The target is a bacterial GIY-YIG domain-containing protein.

Target sequence: MKGYVYILASKRNGTLYTGVTRDLPRRLLEHQNDLTPGFTSRYGVKTLVWFEEFDLLTSAITREKTMKKWPRKWKLNLIEELNPEWEDISHHLHGL

Starting nanobody binder, numbered sequentially along its chain: EVQLVESGGGLVQAGGSLRLFCAASGFTFSSATMAWLRQAPGKRREWVALITPGGLAAYAKSVKDRFTISRDNAKNTVSLQMNSLKPEDTAIYFCAKLNTSPYGSSVSWGQGTQVTVSS

Predicted starting complex, target first:
């Protein structure tokens, strides 16, 4: 029902990955344990630095497609605005 | 127009508690991700906590297990319960709203409320 768009980073101002999921905690564990083959496992992109919740997964998918086309600077600005220390948000999620 | 008004700040001794409130208006509160950030003099602004419309909360490492973010969609308020306060928690605390559009995201900010923790 709900969907989540998220950004992973390899480090501060590092390589970014934009993804979408119905189950953010489970998806983060898959990335952290290299259970999702591809870009994030190949480049070690595992730190959750931003996410957004949507009432519908379809809305999250549309948002994720749009964000994947954003200039890198727009993703950096988004992260710097809400998470300027680039903290890993994944370790302190509650309510799922 | 988005308006965010913080209250509840003040002076407290280390080990004490405070509860901050943010009154929100000018947008559909129940659909917005809300956050608290803070800024100490001479330092960069840092994230403290956020809460999604669905109630998923996330906390900065420095405040985990001491602070609790909550929201009341009926009253259009977000609050931050701060326990076991330390001098390092001294800062201006800002309520924030995530703005989302097809063309980007931005953050709307309140004016801030001062929290001072004495040793």
């Amino acid at each position: 029902m709900k969907g989540y768009v998220y950004i992973l980073a390899s480090k501060r101002n590092g390589t970014l990955y934009t993804g979408v999921t119905r189950d953010l905690p489970r998806r983060l564990l898959e990335h952290q344990n290299d259970l999702t083959p591809g870009f994030t496992s190949r480049y070690g992109v595992k730190t959750l630095v931003w996410f957004e919740e949507f009432d519908l997964l379809t809305s999250a998918i549309t948002r994720e497609k749009t964000m994947k086309k954003w200039p890198r600077k727009w993703k950096l600005n988004l992260i710097e605005e809400l998470n300027p220390e680039w903290e890993d948000i994944s370790h302190h999620l509650h309510g799922l | 127009e988005v308006q965010l008004v913080e209250s509840g700040g003040g002076l407290v001794q280390a080990g004490g508690s405070l509860r901050l409130f943010c009154a929100a208006s000018g947008f559909t509160f129940s659909s917005a991700t809300m956050a608290w950030l803070r800024q100490a003099p001479g330092k960069r602004r840092e994230w403290v906590a956020l809460i999604t419309p669905g109630g998923l909360a996330a906390y900065a490492k420095s405040v985990k297990d001491r602070f609790t973010i909550s929201r009341d969609n009926a009253k259009n308020t977000v609050s931050l319960q701060m326990n076991s306060l330390k001098p390092e928690d001294t800062a201006i605390y800002f309520c924030a709203k995530l703005n989302t559009s097809p063309y980007g995201s931005s953050v709307s900010w309140g004016q801030g409320t001062q929290v001072t923790v004495s040793s």

The structures and binding effects described here, however plausible, are computed predictions rather than measurements.

Problem: Would the L56Y variant bind the target more weakly or more strongly than the starting design, our first reference?

Solution: Far more weakly, the prediction says. In the binder's CDR2, Leu56 rests against the target's hydrophobic Phe51, Leu93 and Leu96. With tyrosine, no reliable binding pose emerges. This patch probably suits leucine better than a bulky ring with a polar tip.

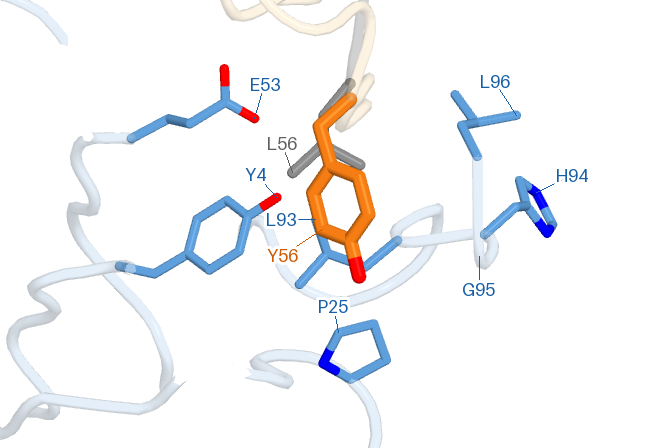
L56Y near target Tyr4, Leu93 and Leu96, with the old side chain gray, the new one orange and target residues blue. The close-ups each come from a single predicted structure, whose polar contacts are dashed; a bond that most other predictions lack is treated as absent in the text.

Problem: What is the expected affinity change for the L56R variant?

Solution: A large predicted decrease. Again the binder cannot be placed with confidence. Arginine would bring a charge into the greasy patch that Leu56 covers, which is probably costly. Leucine stays.

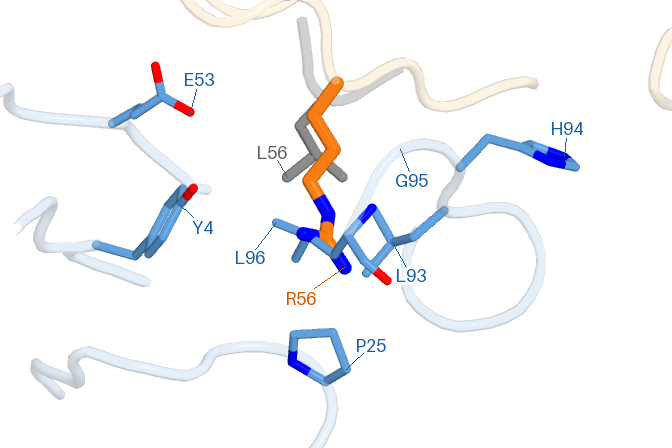
L56R laid onto the reference pose, near target Tyr4, Glu53, Leu93 and Leu96.

Problem: I only have budget for variants predicted to improve binding. Does L98Q qualify?

Solution: It qualifies; modelled binding goes up. Leu98, in CDR3, lies against target Glu52. Glutamine keeps that contact and adds a hydrogen bond to the backbone of target Phe51, although binder Ser105 loses its bond to target Arg63. An amide seems better suited to these polar surroundings. This variant becomes the reference.

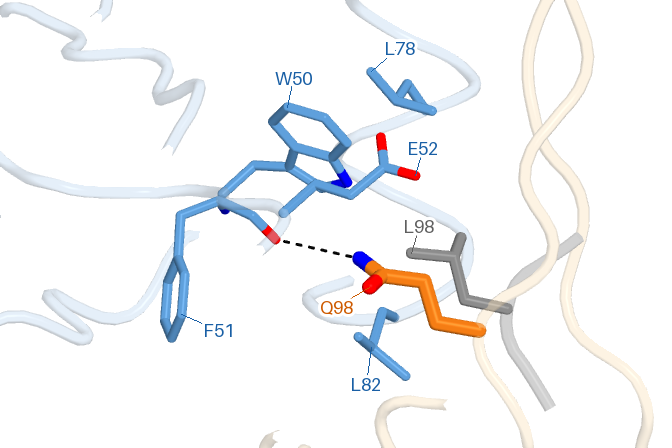
L98Q beside target Trp50, Phe51 and Glu52.

Problem: Is predicted binding lost with Y59N?

Solution: No, a gain is predicted. Tyr59, in CDR2, leans on target His94, whereas asparagine only grazes target His91 and His92. Binder Glu46 also comes near the similarly charged target Glu87. These contacts do not explain the gain. Y59N is carried forward.

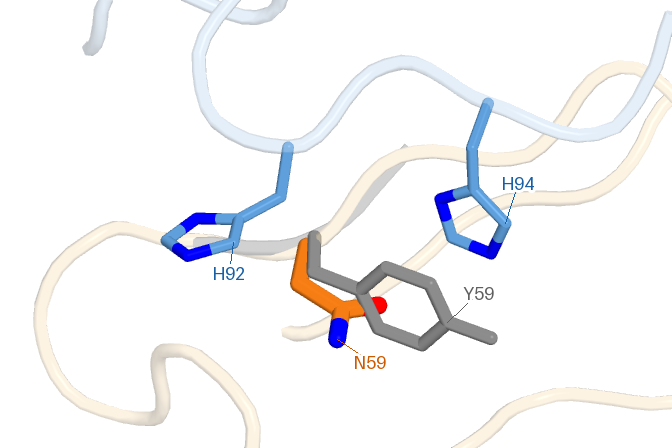
Y59N beside target His92 and His94.

Problem: Would the variant with A57K and Q98R bind more weakly than the reference, or more strongly?

Solution: More weakly, by prediction. Like alanine, binder Lys57 touches target His94 and bonds to it backbone to backbone. Binder Arg98 retains the hydrogen bond to target Phe51 but gives up glutamine's packing against target Glu52 and Leu82, and binder Thr100 stops packing against Glu52. Lost packing may be responsible, but neither mutation can be blamed alone. Both are dropped.

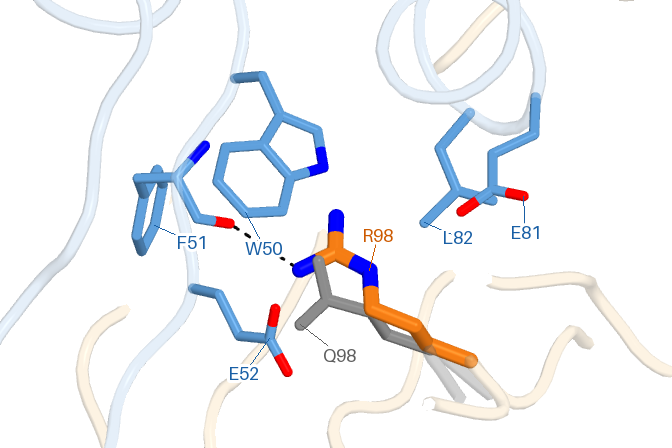
Q98R beside target Phe51, Glu52 and Leu82.

Problem: What affinity change is expected for T52K?

Solution: A steep computed decrease. Thr52, in CDR2, nestles against target Phe51 and Glu53 and hydrogen-bonds to the latter. Lysine complements that glutamate's charge, yet yields no dependable pose, perhaps because it is too long for the space. Threonine stays.

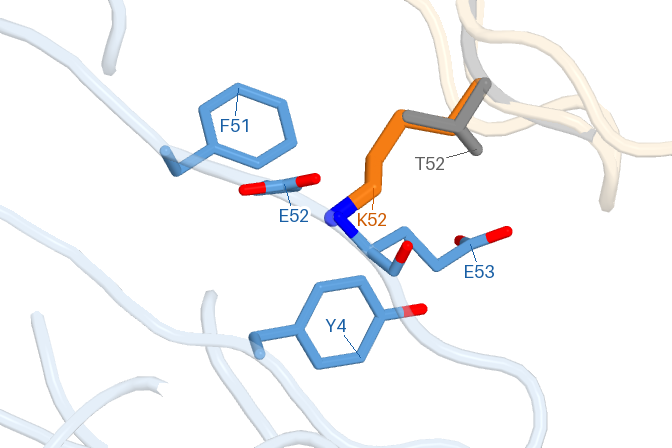
T52K laid onto the reference pose, near target Phe51, Glu52 and Glu53.

Problem: My budget covers only predicted gains in binding. Does A58H qualify?

Solution: It doesn't; modelled binding falls sharply. Ala58, in CDR2, sits against target Ile89 and Leu93. Histidine keeps both contacts, reaches target His92 and hydrogen-bonds to the backbones of target Ile89 and His91. The added contacts do not explain the fall, though burying a larger polar ring may cost more than they return. Alanine stays.

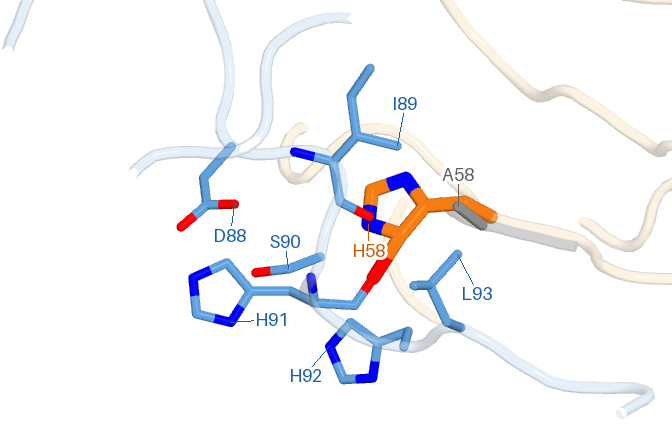
A58H among target Ile89, His91, His92 and Leu93.

Problem: Is binding expected to be lost with Y103K?

Solution: No, it is predicted to be preserved. Tyr103, in CDR3, only brushes target Trp70 and Trp74. Lysine settles against Trp74, while binder Leu56 loses contact with target Leu96. Position 103 looks peripheral, and the reference is unchanged.

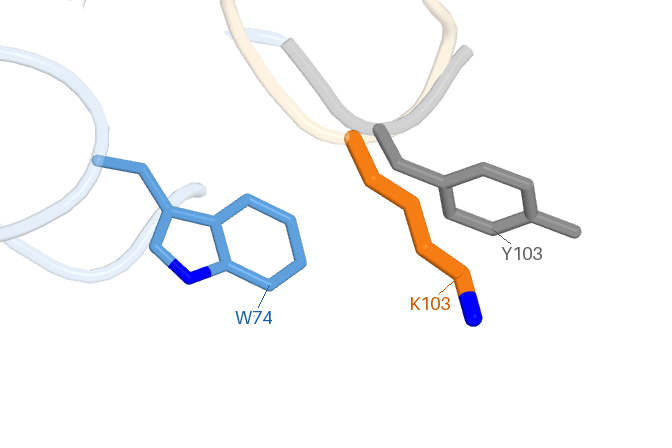
Y103K beside target Trp74.

Problem: Would the G55A variant bind more weakly than the reference, or more strongly?

Solution: Probably neither; the predictions are roughly equal. Gly55, in CDR2, skims target His94 and Gly95, and alanine adds only a glancing contact with target Leu96. A methyl group seems too small to matter here, and the mutation is not kept.

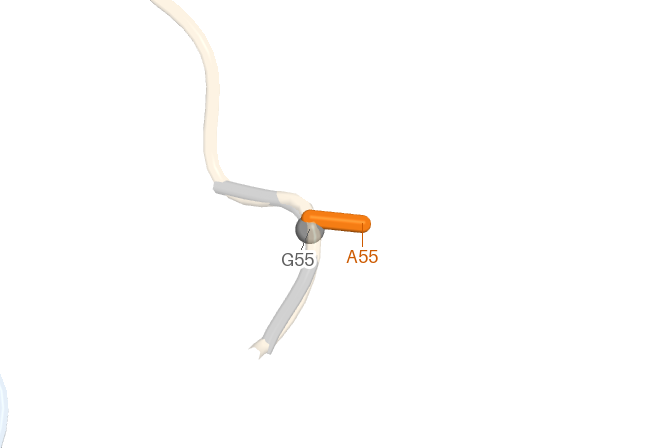
G55A, with no target residue close enough to be drawn.

Problem: What is the expected affinity change for the T52S variant?

Solution: None to speak of is predicted. Serine loses threonine's contact with target Phe51 but still touches and hydrogen-bonds to target Glu53. The shared hydroxyl therefore seems more important than threonine's methyl group. The reference keeps Thr52.

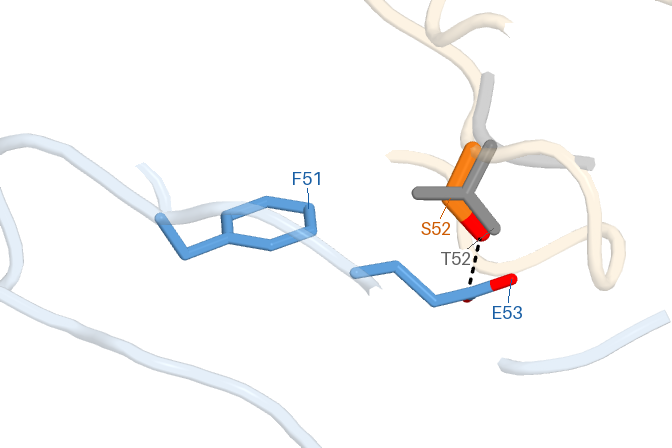
T52S beside target Phe51 and Glu53.

Problem: I can only afford variants expected to bind better. Does A57V with S105T qualify?

Solution: It doesn't; computed binding is flat. Binder Val57 preserves alanine's backbone bond and packing with target His94, while Thr105, in CDR3, touches target Leu78 as serine does. The extra carbons find no new partners, and neither mutation is carried forward.

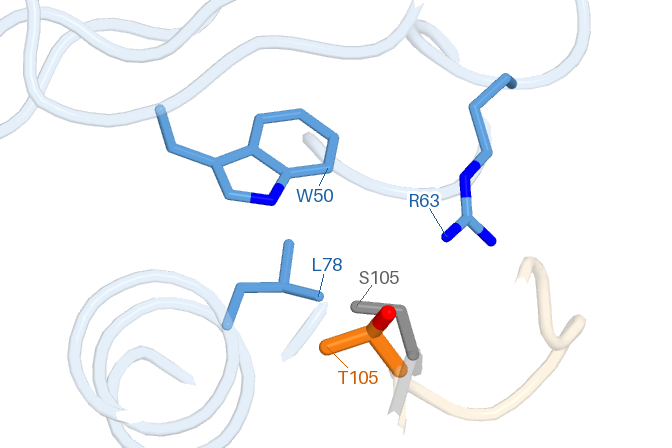
S105T near target Trp50, Arg63 and Leu78.

Problem: Is predicted binding lost with T52K and V107M together?

Solution: Yes, it declines greatly in the model. In the reference, binder Thr52 bonds to target Glu53, and Val107, in CDR3, lies against target Glu81 and Leu82, its backbone bonding to Glu81. The variant has no trustworthy pose. T52K alone does similar damage, so the effect of V107M is unknown. Both are discarded.

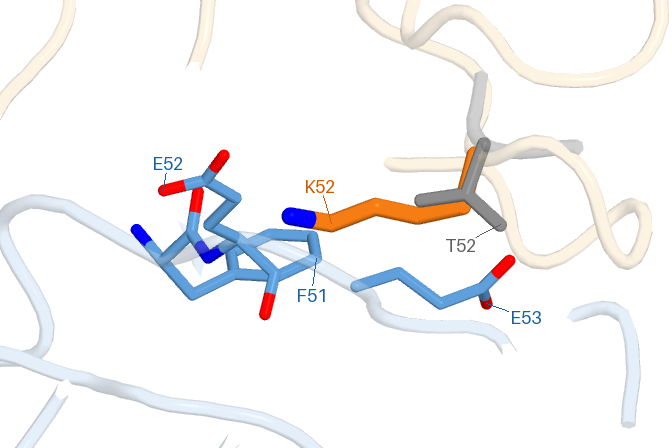
T52K laid onto the reference pose, beside target Phe51, Glu52 and Glu53.

Problem: Would the variant with A35V and G55M bind more weakly than the reference, or more strongly?

Solution: More strongly, the model suggests. In CDR1, Ala35 hardly reaches target Leu82, whereas valine packs against it. Where Gly55 only skims the surface, binder Met55 lies against target Leu96 and bonds to it backbone to backbone. Binder Ile51 and Ala57 also gain contact with Leu96, although Leu56 loses it. Better coverage of the two target leucines plausibly helps, but the credit cannot be divided. Both mutations enter the reference.

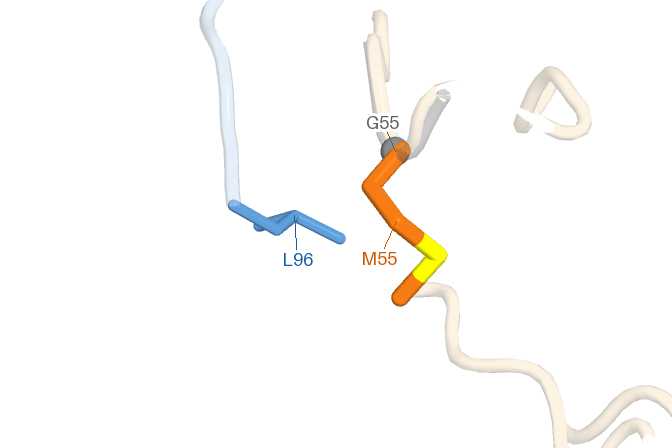
G55M beside target Leu96.

Problem: What affinity change is expected for V35Y?

Solution: A predicted increase. Tyrosine, like valine, rests on target Leu82, and the contacts change elsewhere. Binder Gln98 trades its hydrogen bond to target Phe51 for bonds to target Trp50 and the backbone of target Leu78. The backbone of binder Lys61 also bonds to target Glu87. The ring may fill space better and redirect Gln98. This variant becomes the reference.

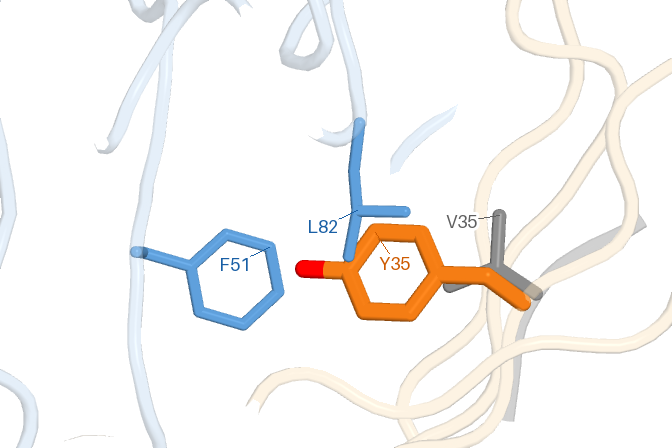
V35Y beside target Phe51 and Leu82.

Problem: I only have budget for predicted improvements in binding. Does T52G qualify?

Solution: It doesn't; modelled binding drops a long way. Glycine loses threonine's packing against target Phe51 and its hydrogen bond to target Glu53, which it scarcely reaches. Binder Gln98 also rearranges its bonds. Since serine is tolerated and lysine is not, position 52 appears to need a short side chain bearing a hydroxyl. Threonine stays.

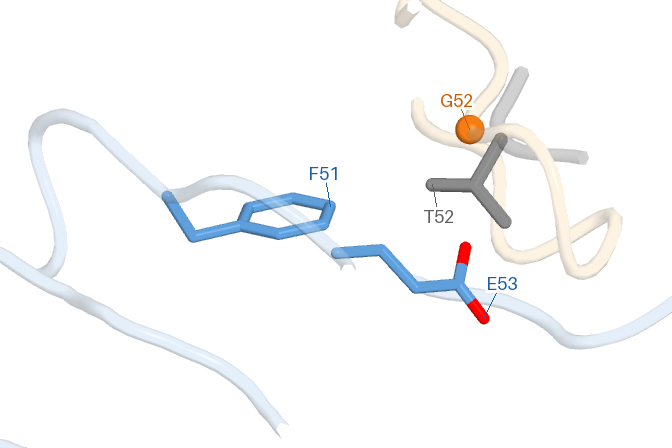
T52G beside target Phe51 and Glu53.

Problem: Is binding expected to be lost with A57I?

Solution: Yes, predicted binding declines. Isoleucine keeps the backbone pairing with target His94 but loses alanine's additional hydrogen bond to it, and leans on His94 instead of target Leu96. Binder Gln98 also loses bonds to target Leu78 and Glu81. Valine is tolerated here in an earlier pair of mutations, so the trouble may be isoleucine's greater bulk or the newer packing around Leu96. Alanine stays.

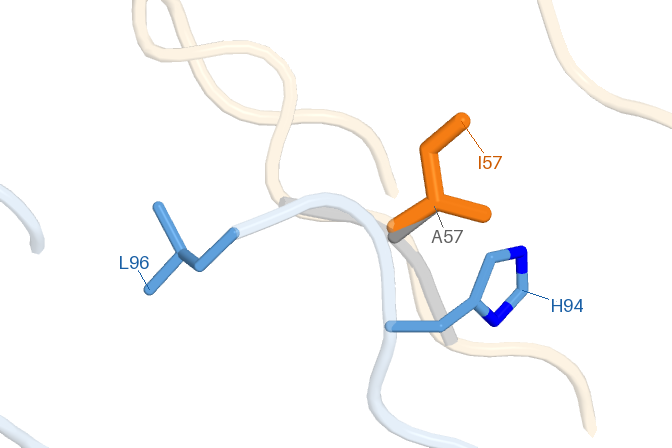
A57I beside target His94 and Leu96.

The best design overall carries A35Y, G55M, Y59N and L98Q, and is predicted to bind far better than the start, with a confidently modelled interface.

Final sequence: EVQLVESGGGLVQAGGSLRLFCAASGFTFSSATMYWLRQAPGKRREWVALITPGMLAANAKSVKDRFTISRDNAKNTVSLQMNSLKPEDTAIYFCAKQNTSPYGSSVSWGQGTQVTVSS

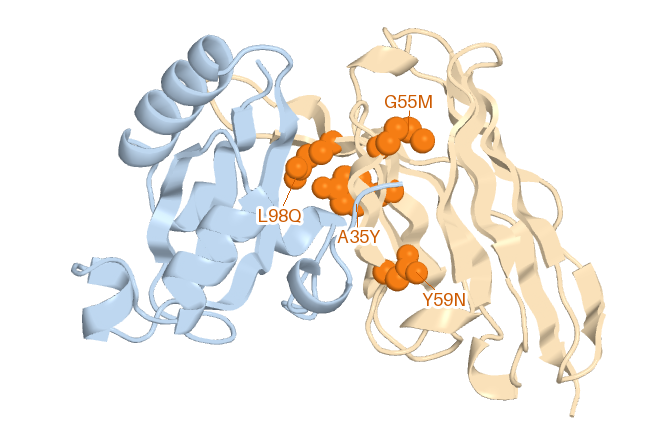
The final complex, with the target pale blue, the binder pale orange and side chains that differ from the start as orange spheres.

For this target, the predictions favor a closely fitted CDR2. They prefer threonine or serine at binder position 52 to bond with target Glu53, leucine at 56 against target Phe51 and Leu93, and small residues at 57 and 58. The backbones of binder Met55 and Ala57 pair with target Leu96 and His94, though methionine's own contribution is not isolated. Asparagine is preferred to tyrosine at 59, for unclear reasons.

Around target Leu78 and Leu82, the predictions favor tyrosine at binder position 35 and a neutral, hydrogen-bonding glutamine at 98, with binder Leu37, Val107 and Trp109 also covering Leu82. They argue against lysine or glycine at 52, tyrosine or arginine at 56, isoleucine at 57 and histidine at 58, even where a substitution offers a complementary charge or extra hydrogen bonds.